# Substitutions in a nanobody against an ADF-H domain-containing protein

The target was an ADF-H domain-containing protein from Neopterygii: MASGVAISDEVVKHFEQIRVRYHGSEEKERFKLVIMRLSEDKKSIVVDHKCSLKIKDLEKEADIFKKIISMLPDCDCRYCLYDCFYKTKESSKQDLVFIMWAPDSASMQNKMVYASSKVALKAKFQGLKFEWQVNDPADKDLSCLIERLGGKDVIEVEGKCV

The starting nanobody, numbered sequentially along its chain, was: QVQLVETGGGLVQPGGSLRLSCTASGYTSRVTSANWVRQAPGKGLEWLSGITYEEGIIYYVDSVKGRFTISRDNAKNTLYLQMNSLQPDDTAVYFCARRLYDEEVDIVKLYWGQGTQVTVSS

Predicted structure:
Amino acid sequence: MASGVAISDEVVKHFEQIRVRYHGSEEKERFKLVIMRLSEDKKSIVVDHKCSLKIKDLEKEADIFKKIISMLPDCDCRYCLYDCFYKTKESSKQDLVFIMWAPDSASMQNKMVYASSKVALKAKFQGLKFEWQVNDPADKDLSCLIERLGGKDVIEVEGKCV
Amino acid sequence: QVQLVETGGGLVQPGGSLRLSCTASGYTSRVTSANWVRQAPGKGLEWLSGITYEEGIIYYVDSVKGRFTISRDNAKNTLYLQMNSLQPDDTAVYFCARRLYDEEVDIVKLYWGQGTQVTVSS
Repeated sequence: MASGVAISDEVVKHFEQIRVRYHGSEEKERFKLVIMRLSEDKKSIVVDHKCSLKIKDLEKEADIFKKIISMLPDCDCRYCLYDCFYKTKESSKQDLVFIMWAPDSASMQNKMVYASSKVALKAKFQGLKFEWQVNDPADKDLSCLIERLGGKDVIEVEGKCV
Repeated sequence: QVQLVETGGGLVQPGGSLRLSCTASGYTSRVTSANWVRQAPGKGLEWLSGITYEEGIIYYVDSVKGRFTISRDNAKNTLYLQMNSLQPDDTAVYFCARRLYDEEVDIVKLYWGQGTQVTVSS
């Protein structure tokens, strides 16, 4: 019985695209959030197209961070690439945050597959600056992300003062 | 060729303890996670506990939490399960299962041991 988990080409393609910065109207078509999940046959990690968000999808959102977190299922695991806009005292920044969502209510088997497959994703995602492991619904809070981004030096995230 | 060998099973009285070991040999790919799984007579597989190597996360199913402890010795390529306060319901074949990242084909593969019998009976 074959029991391997591979990374689909579309995942790599989306990583390359979310990492490249564009200007003007092309920026609106860029992904803000790429969500990835285990395929139904459990043999590959694929893009969740229904739950991934482009910048244009967020133009009317009052709280961008709350929207991107709302895309995470209560009882299943996900990986995310999140292109986070934030400010420190010194500068405005835009960095990718790699998220592993593995809630306590997800099955133990599912959590193990996602945790153990993370290494294959990270091998494809060269140059990631931030990684955020989220296991508890209480950890979905913005303050937890802020600690990853730089703690007290962070003064604004996604246009909202902290 | 990756091979996993469980040892430490046997017959024990209720309330007793056993320590299972699982030693890996052969292929030395990067281990990403390791687990203990059991199968009671006439039942399906029950995933009991696991440890993730990079994240350092350890978890247990509720039925064994507080009684069983998973640990590892990386130098010996060995995974352990300390089982305390054993009860007849713990009677099963215990398997270790490991996931290894194969950089050559870029796949995370799951490997199983042959299993070791644990019987809890007075």

All structures and changes in binding described here came from a computational model assessing predicted interfaces, and none was measured.

1. The first candidate changed Ile107 to Ala in the binder's CDR3, and predicted affinity decreased. In the starting design, the isoleucine lay against target Gly4 and Ala6. With alanine, the model could not place the binder reliably, suggesting that the larger side chain helped hold the loop on the target's N-terminal segment. The starting design remained the parent.

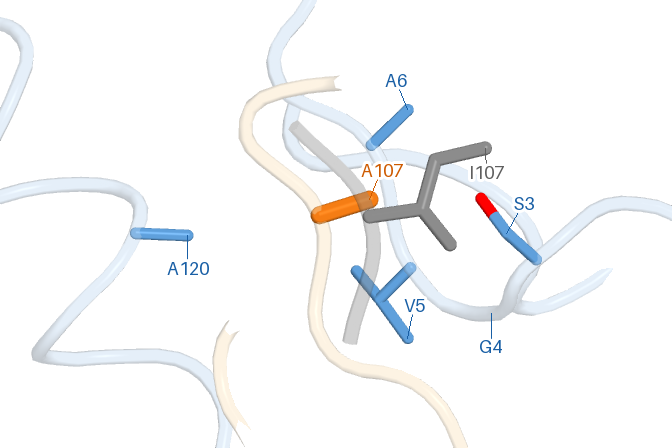
Binder Ile107 to Ala beside target Gly4, Val5 and Ala6, with the old side chain in gray, the new one in orange and target residues in blue. In every panel, a dashed line is a polar contact in that particular model; the description keeps to bonds found in a majority of the models.

2. Changing Tyr101 to Ile, also in CDR3, was computed to be unfavorable. The tyrosine had covered Val119, Ala120 and Ala123, a nonpolar helical patch on the target, and the candidate gave no dependable complex. Isoleucine is hydrophobic too, so the breadth and reach of the ring may have been what was missing.

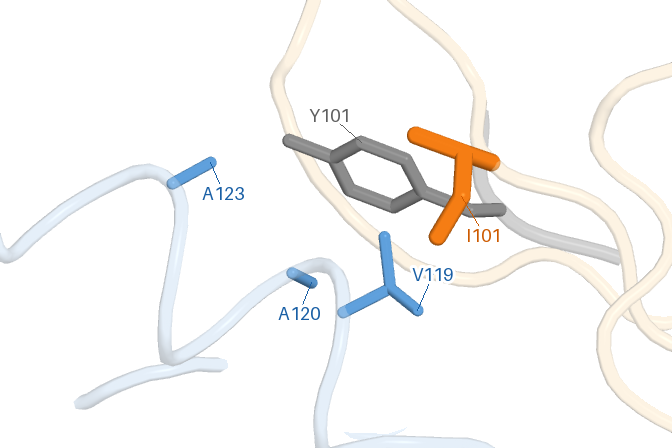
Binder Tyr101 to Ile, with target Val119, Ala120 and Ala123.

3. With Thr32 to Ala in CDR1, predicted affinity increased greatly. Threonine had touched target Ser116 and Val119 and hydrogen-bonded to the Ser116 backbone, whereas alanine simply rested against Ser116. Elsewhere, binder Tyr59 and Asp106 gained packing against target Lys111 and Lys124, respectively, while binder Glu55 lost its packing with target Lys118 and came near target Glu131. Perhaps the smaller side chain let the surfaces settle together well enough to outweigh the lost hydrogen bond. This candidate became the parent.

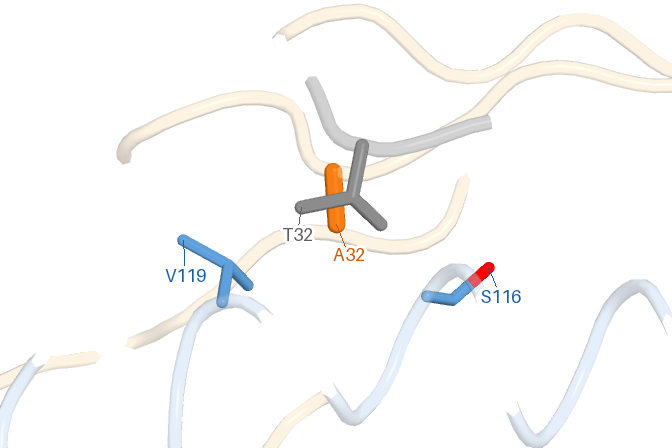
Binder Thr32 to Ala, with target Ser116 and Val119.

4. A candidate combining Thr52 to Val and Glu55 to Asn in CDR2 outperformed the parent in silico. Valine, a nonpolar match for threonine's shape, kept the contact with target Met112 and added Ala115. Asparagine gave up a salt bridge to target Lys118 but removed a negative charge near target Glu131, and binder Glu54 took up pairing with that lysine. Better packing or reduced repulsion could have helped, though neither substitution was tested alone. Both were carried forward.

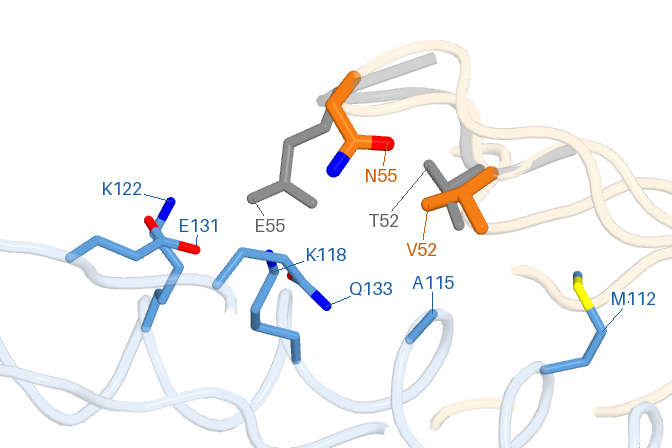
Binder Thr52 to Val and Glu55 to Asn, with target Met112, Ala115, Lys118 and Glu131.

5. Asp106 to Ile in CDR3 brought a large decrease in predicted affinity. Aspartate had both lain against target Lys124 and formed a salt bridge with it. Isoleucine preserved only the packing, which pointed to the charge pair as the valuable part of that contact.

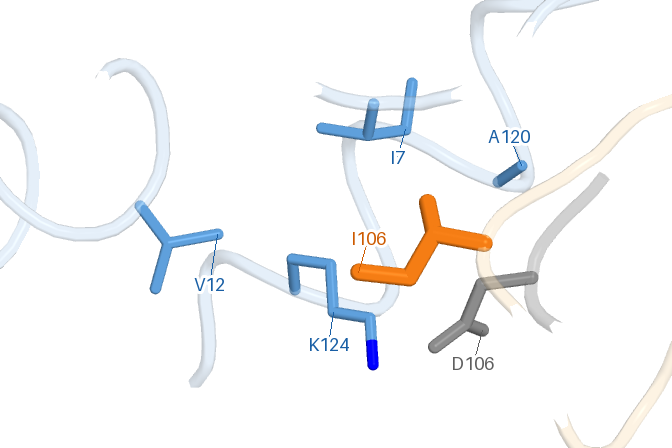
Binder Asp106 to Ile, with target Ile7, Val12, Ala120 and Lys124.

6. Together, Ile51 to Val in CDR2 and Val108 to Ala in CDR3 were computed to be strongly unfavorable. Binder position 51 only grazed target Met112 with either residue, while position 108 lost its backbone hydrogen bond to target Val5. Also gone were the hydrogen bond from binder Ser33 to target Ser116 and the contacts of binder Arg99 and Tyr101 with target Val113 and Ala123, respectively. Trimming these side chains may have shifted the loops, but the two effects could not be separated.

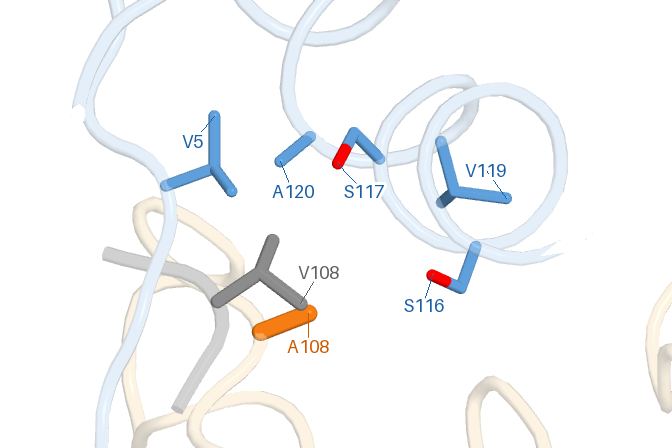
Binder Val108 to Ala, with target Val5, Ser116 and Ser117.

7. The next candidate changed Ala32 to Leu in CDR1 and underperformed by a wide margin in silico. Alanine had sat against target Ser116, but with leucine the binder adopted another orientation, in which this residue merely brushed target Gly4. Since alanine had also surpassed threonine, the likeliest reading was that this site had room for only a small side chain.

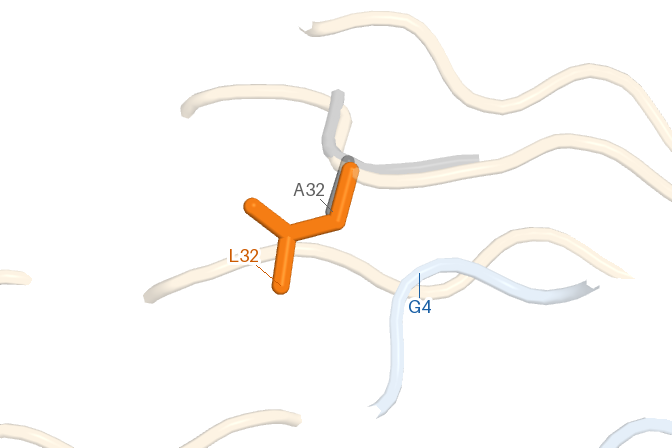
Binder Ala32 to Leu near target Gly4, with the parent superimposed on the candidate's pose.

8. Predicted affinity decreased sharply with Asn35 to Trp in CDR1. Asparagine had scarcely reached target Met112, whereas tryptophan pressed against both Gln109 and Met112. Meanwhile, binder Arg99 lost contact with target Val113. The bulky ring may have won its new contacts at the expense of the surrounding fit.

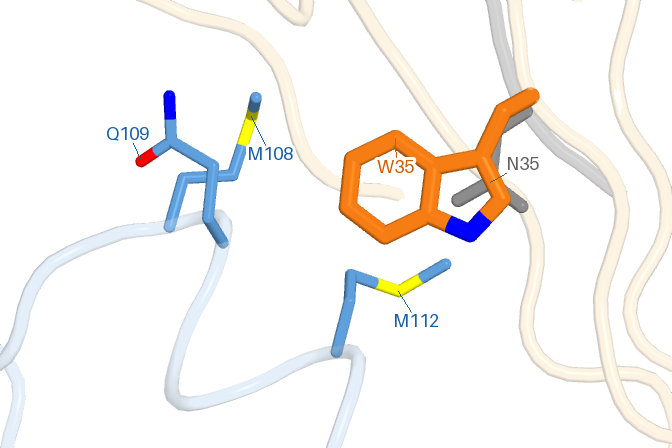
Binder Asn35 to Trp, with target Met108, Gln109 and Met112.

9. Pairing Tyr59 to Asp in CDR2 with Arg99 to Asn in CDR3 was computed to be highly unfavorable. The tyrosine had covered target Met108, Lys111 and Met112, and the arginine had lain along target Val113 and Ser116. The binder now docked differently, with its Asp59 salt-bridged to target Lys122 but close to Glu131, and its Asn99 hardly meeting target Ser116. Two short polar residues probably could not replace the lost packing, though their individual shares were unknown.

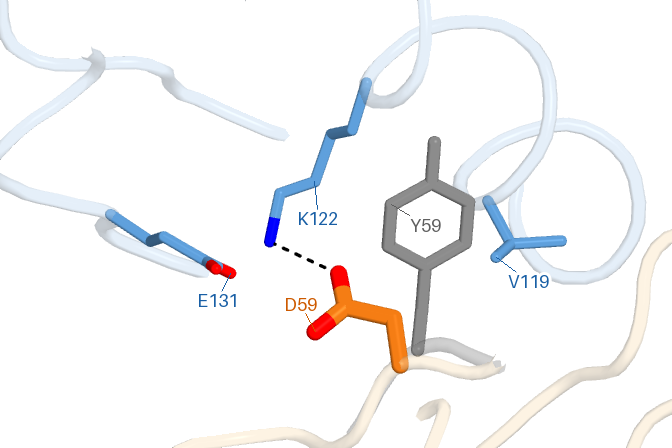
Binder Tyr59 to Asp near target Val119, Lys122 and Glu131, with the parent superimposed on the candidate's pose.

10. A candidate with Ser33 to Gly in CDR1 and Ile107 to Thr in CDR3 greatly underperformed in silico. The serine's hydrogen bond to target Ser116 disappeared, as did the isoleucine's packing against target Gly4 and Ala6. In the rearranged complex, glycine had no consistent partner and threonine only skimmed target Lys43. Either loss could have contributed, and the first candidate had already shown binder position 107 to be sensitive.

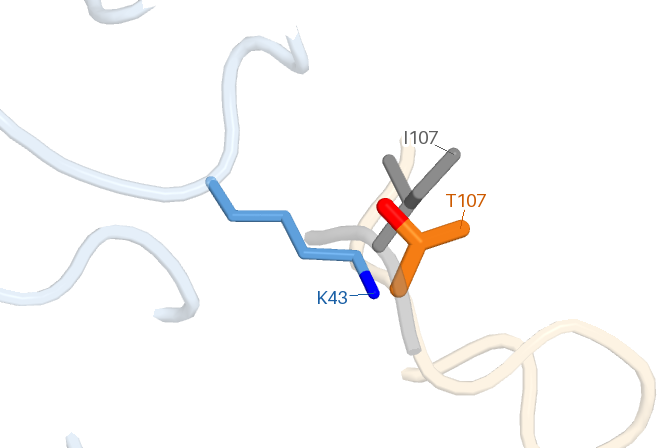
Binder Ile107 to Thr near target Lys43, with the parent superimposed on the candidate's pose.

11. Changing Glu54 to Tyr in CDR2 decreased predicted affinity steeply. Despite lying near target Glu131, the glutamate had formed salt bridges with target Lys118 and Lys122. A large neutral ring could not supply that charge pairing, which may explain why no reliable arrangement of the complex emerged.

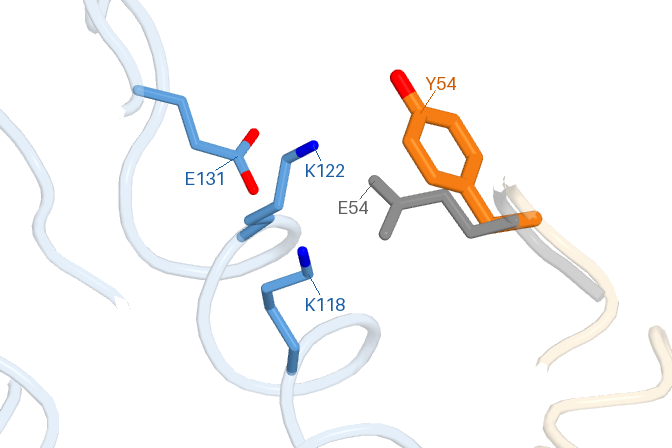
Binder Glu54 to Tyr near target Lys118, Lys122 and Glu131, with the candidate superimposed on the parent's pose.

12. Glu54 to Ser in CDR2, combined with Tyr101 to Phe in CDR3, was computed to be very unfavorable. The binder's placement was too uncertain to read new contacts. Serine removed the charge facing target Lys118 and Lys122, while phenylalanine kept the ring that had covered target Val119, Ala120 and Ala123 but lacked its hydroxyl. The lost charge was a plausible cause, given the previous candidate, but a role for the hydroxyl could not be excluded.

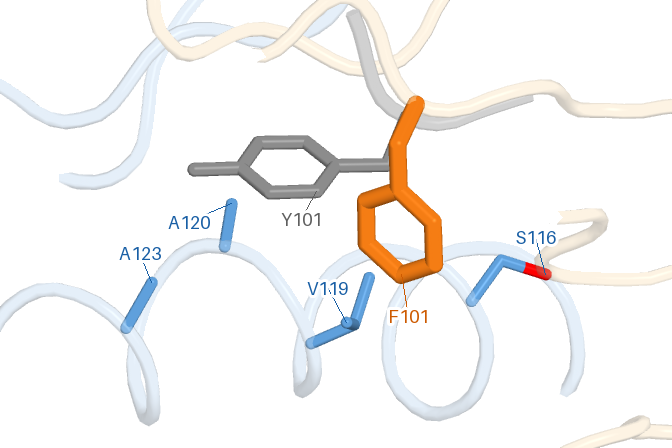
Binder Tyr101 to Phe near target Val119, Ala120 and Ala123, with the candidate superimposed on the parent's pose.

13. With Arg99 to Phe in CDR3, predicted affinity increased. Phenylalanine retained the contacts with target Val113 and Ser116 and also reached Met112. Binder framework residue Trp47 gained target Met108 and Met112, and binder Ile57 gained target Gln133, although binder Val52 and Ile107 lost target Met112 and Ala6, respectively. An aromatic ring probably suited this largely nonpolar helical surface better than a charged side chain did. This candidate became the new parent.

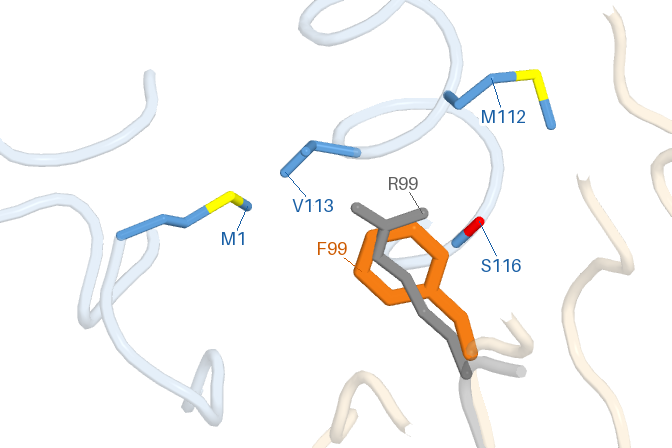
Binder Arg99 to Phe, with target Met1, Met112, Val113 and Ser116.

14. Lys109 to Arg in CDR3 left predicted affinity essentially unchanged. Lysine had made only glancing contact with target Ser3 and Gly4, and arginine did the same with Gly4 alone. Exchanging one positive side chain for another apparently mattered little at so loose a contact, and the parent was kept.

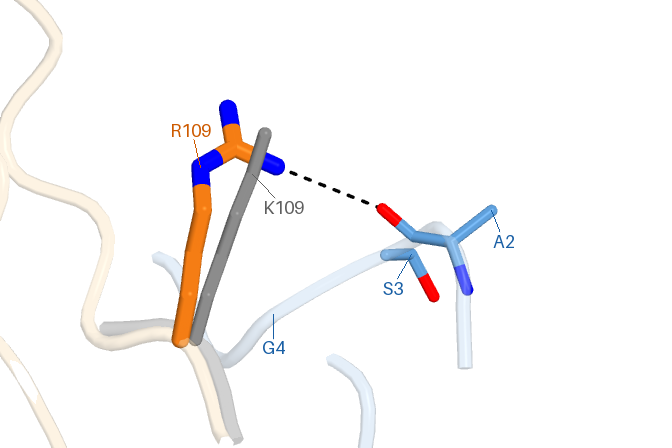
Binder Lys109 to Arg, with target Ala2, Ser3 and Gly4.

15. The candidate carrying Arg30 to Leu in CDR1 and Tyr59 to Glu in CDR2 underperformed in silico. The binder sat differently, and leucine found no lasting replacement for arginine's contact with target Val119. Glutamate kept target Met108 but lost Lys111 and Met112. As in candidate 9, an acid may have been a poor substitute for a ring lying over methionines, but again a second substitution clouded the cause.

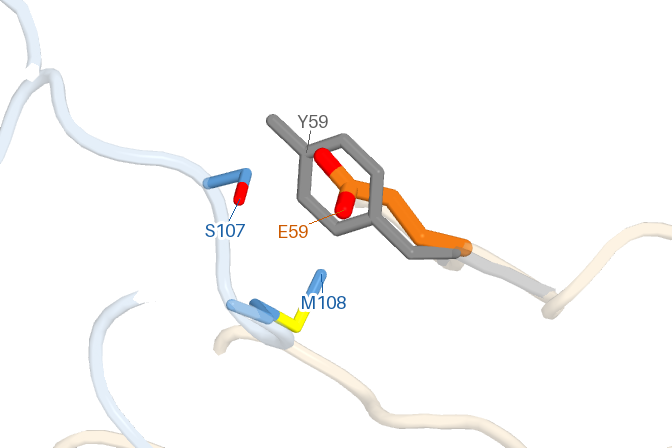
Binder Tyr59 to Glu near target Ser107 and Met108, with the parent superimposed on the candidate's pose.

16. Asn55 to Asp in CDR2 was computed to be about neutral. Asparagine had lightly touched target Lys118 and Gln133, and aspartate formed a salt bridge with Lys118. That bridge may have added little because binder Glu54 already paired with the same lysine. The parent kept its asparagine.

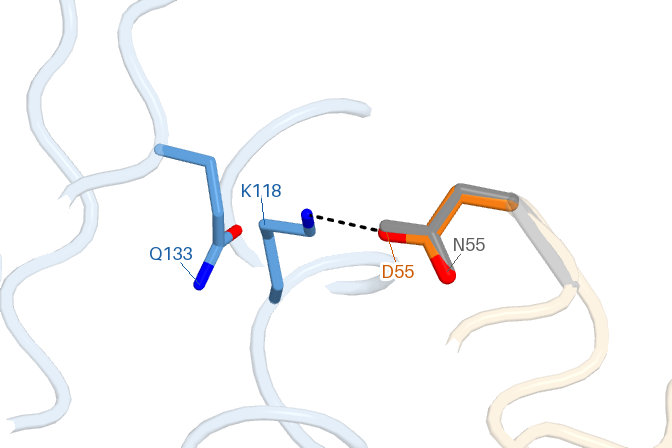
Binder Asn55 to Asp, with target Lys118 and Gln133.

17. A candidate with Lys109 to Phe in CDR3 roughly matched the parent in silico. Where lysine had only brushed target Ser3 and Gly4, the ring settled against Gly4, and binder Ile107 regained target Ala6. The contacts did not explain why this extra packing brought no clear benefit, and the substitution was not retained.

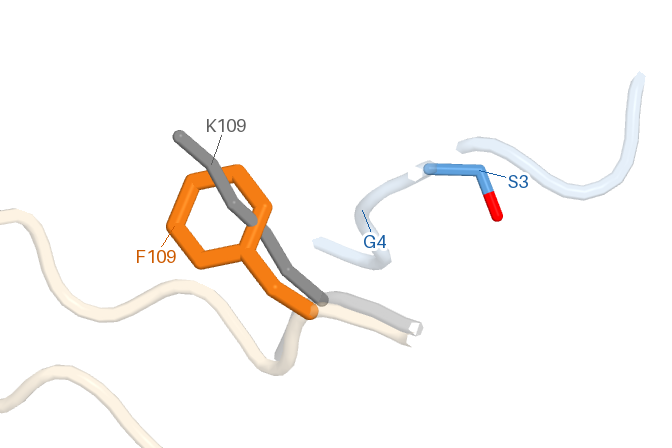
Binder Lys109 to Phe, with target Ser3 and Gly4.

18. Asn35 to Arg in CDR1 produced a large decrease in predicted affinity. In this parent, the asparagine rested against target Met112, and with arginine the model found no trustworthy binding mode. Taken with the tryptophan result, this suggested that the site had little room for a large side chain, whether aromatic or charged.

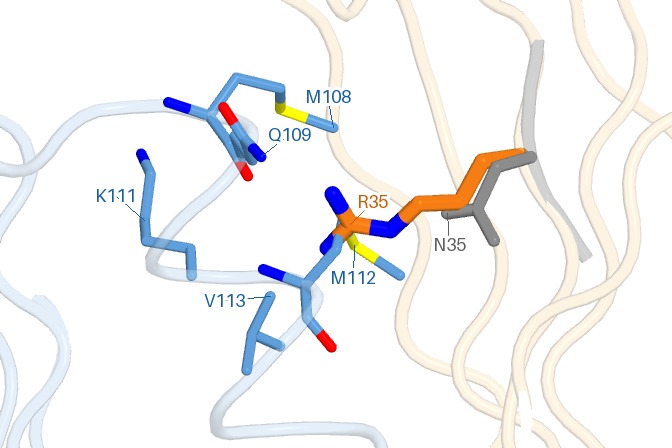
Binder Asn35 to Arg near target Met108, Gln109 and Met112, with the candidate superimposed on the parent's pose.

The best design overall was candidate 13, which carried Thr32 to Ala, Thr52 to Val, Glu55 to Asn and Arg99 to Phe. It far outperformed the starting nanobody in silico, and its interface was predicted with confidence.

Its sequence was: QVQLVETGGGLVQPGGSLRLSCTASGYTSRVASANWVRQAPGKGLEWLSGIVYENGIIYYVDSVKGRFTISRDNAKNTLYLQMNSLQPDDTAVYFCARFLYDEEVDIVKLYWGQGTQVTVSS

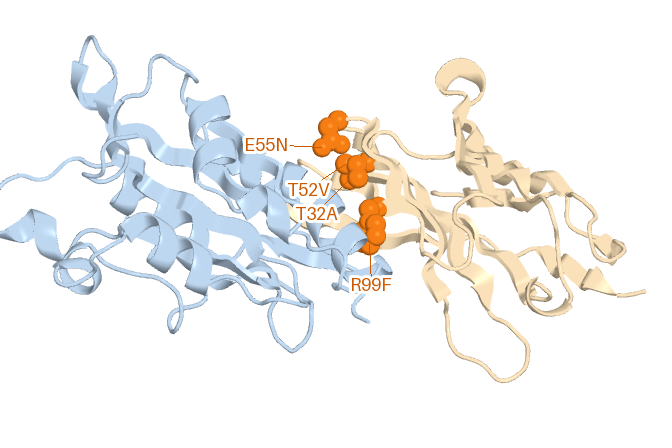
The whole final complex, with the target in pale blue, the binder in pale orange and the side chains that differ from the start as orange spheres.

Against this target, the predictions favored aromatic cover for the helical surface running from Met108 to Ala123. Binder Trp47, Tyr59 and Phe99 gathered around target Met112, and binder Tyr101 spanned target Val119, Ala120 and Ala123. Among these rings, compact residues were preferred: binder Ala32 and the hydrogen-bonding Ser33 at target Ser116, and binder Asn35 at target Met112.

The predictions also favored acids opposite the target's lysines, with binder Glu54 facing Lys118 and Lys122 and binder Asp106 facing Lys124. Along the target's N-terminal strand, they favored a sizable hydrophobic residue at binder position 107 and an intact backbone hydrogen bond from binder Val108 to target Val5. Binder Val52 and Asn55 were favorable as a pair, and the evidence for binder positions 33, 59 and 108 likewise came only from paired substitutions.

The changes to avoid, by these predictions, were adding bulk at binder position 32 or 35, removing the negative charge at 54 or 106, and giving up the ring at 101 or, less certainly, at 59. Binder position 55 accepted asparagine or aspartate and position 109 accepted lysine, arginine or phenylalanine, so an extra contact at either did not by itself raise predicted affinity.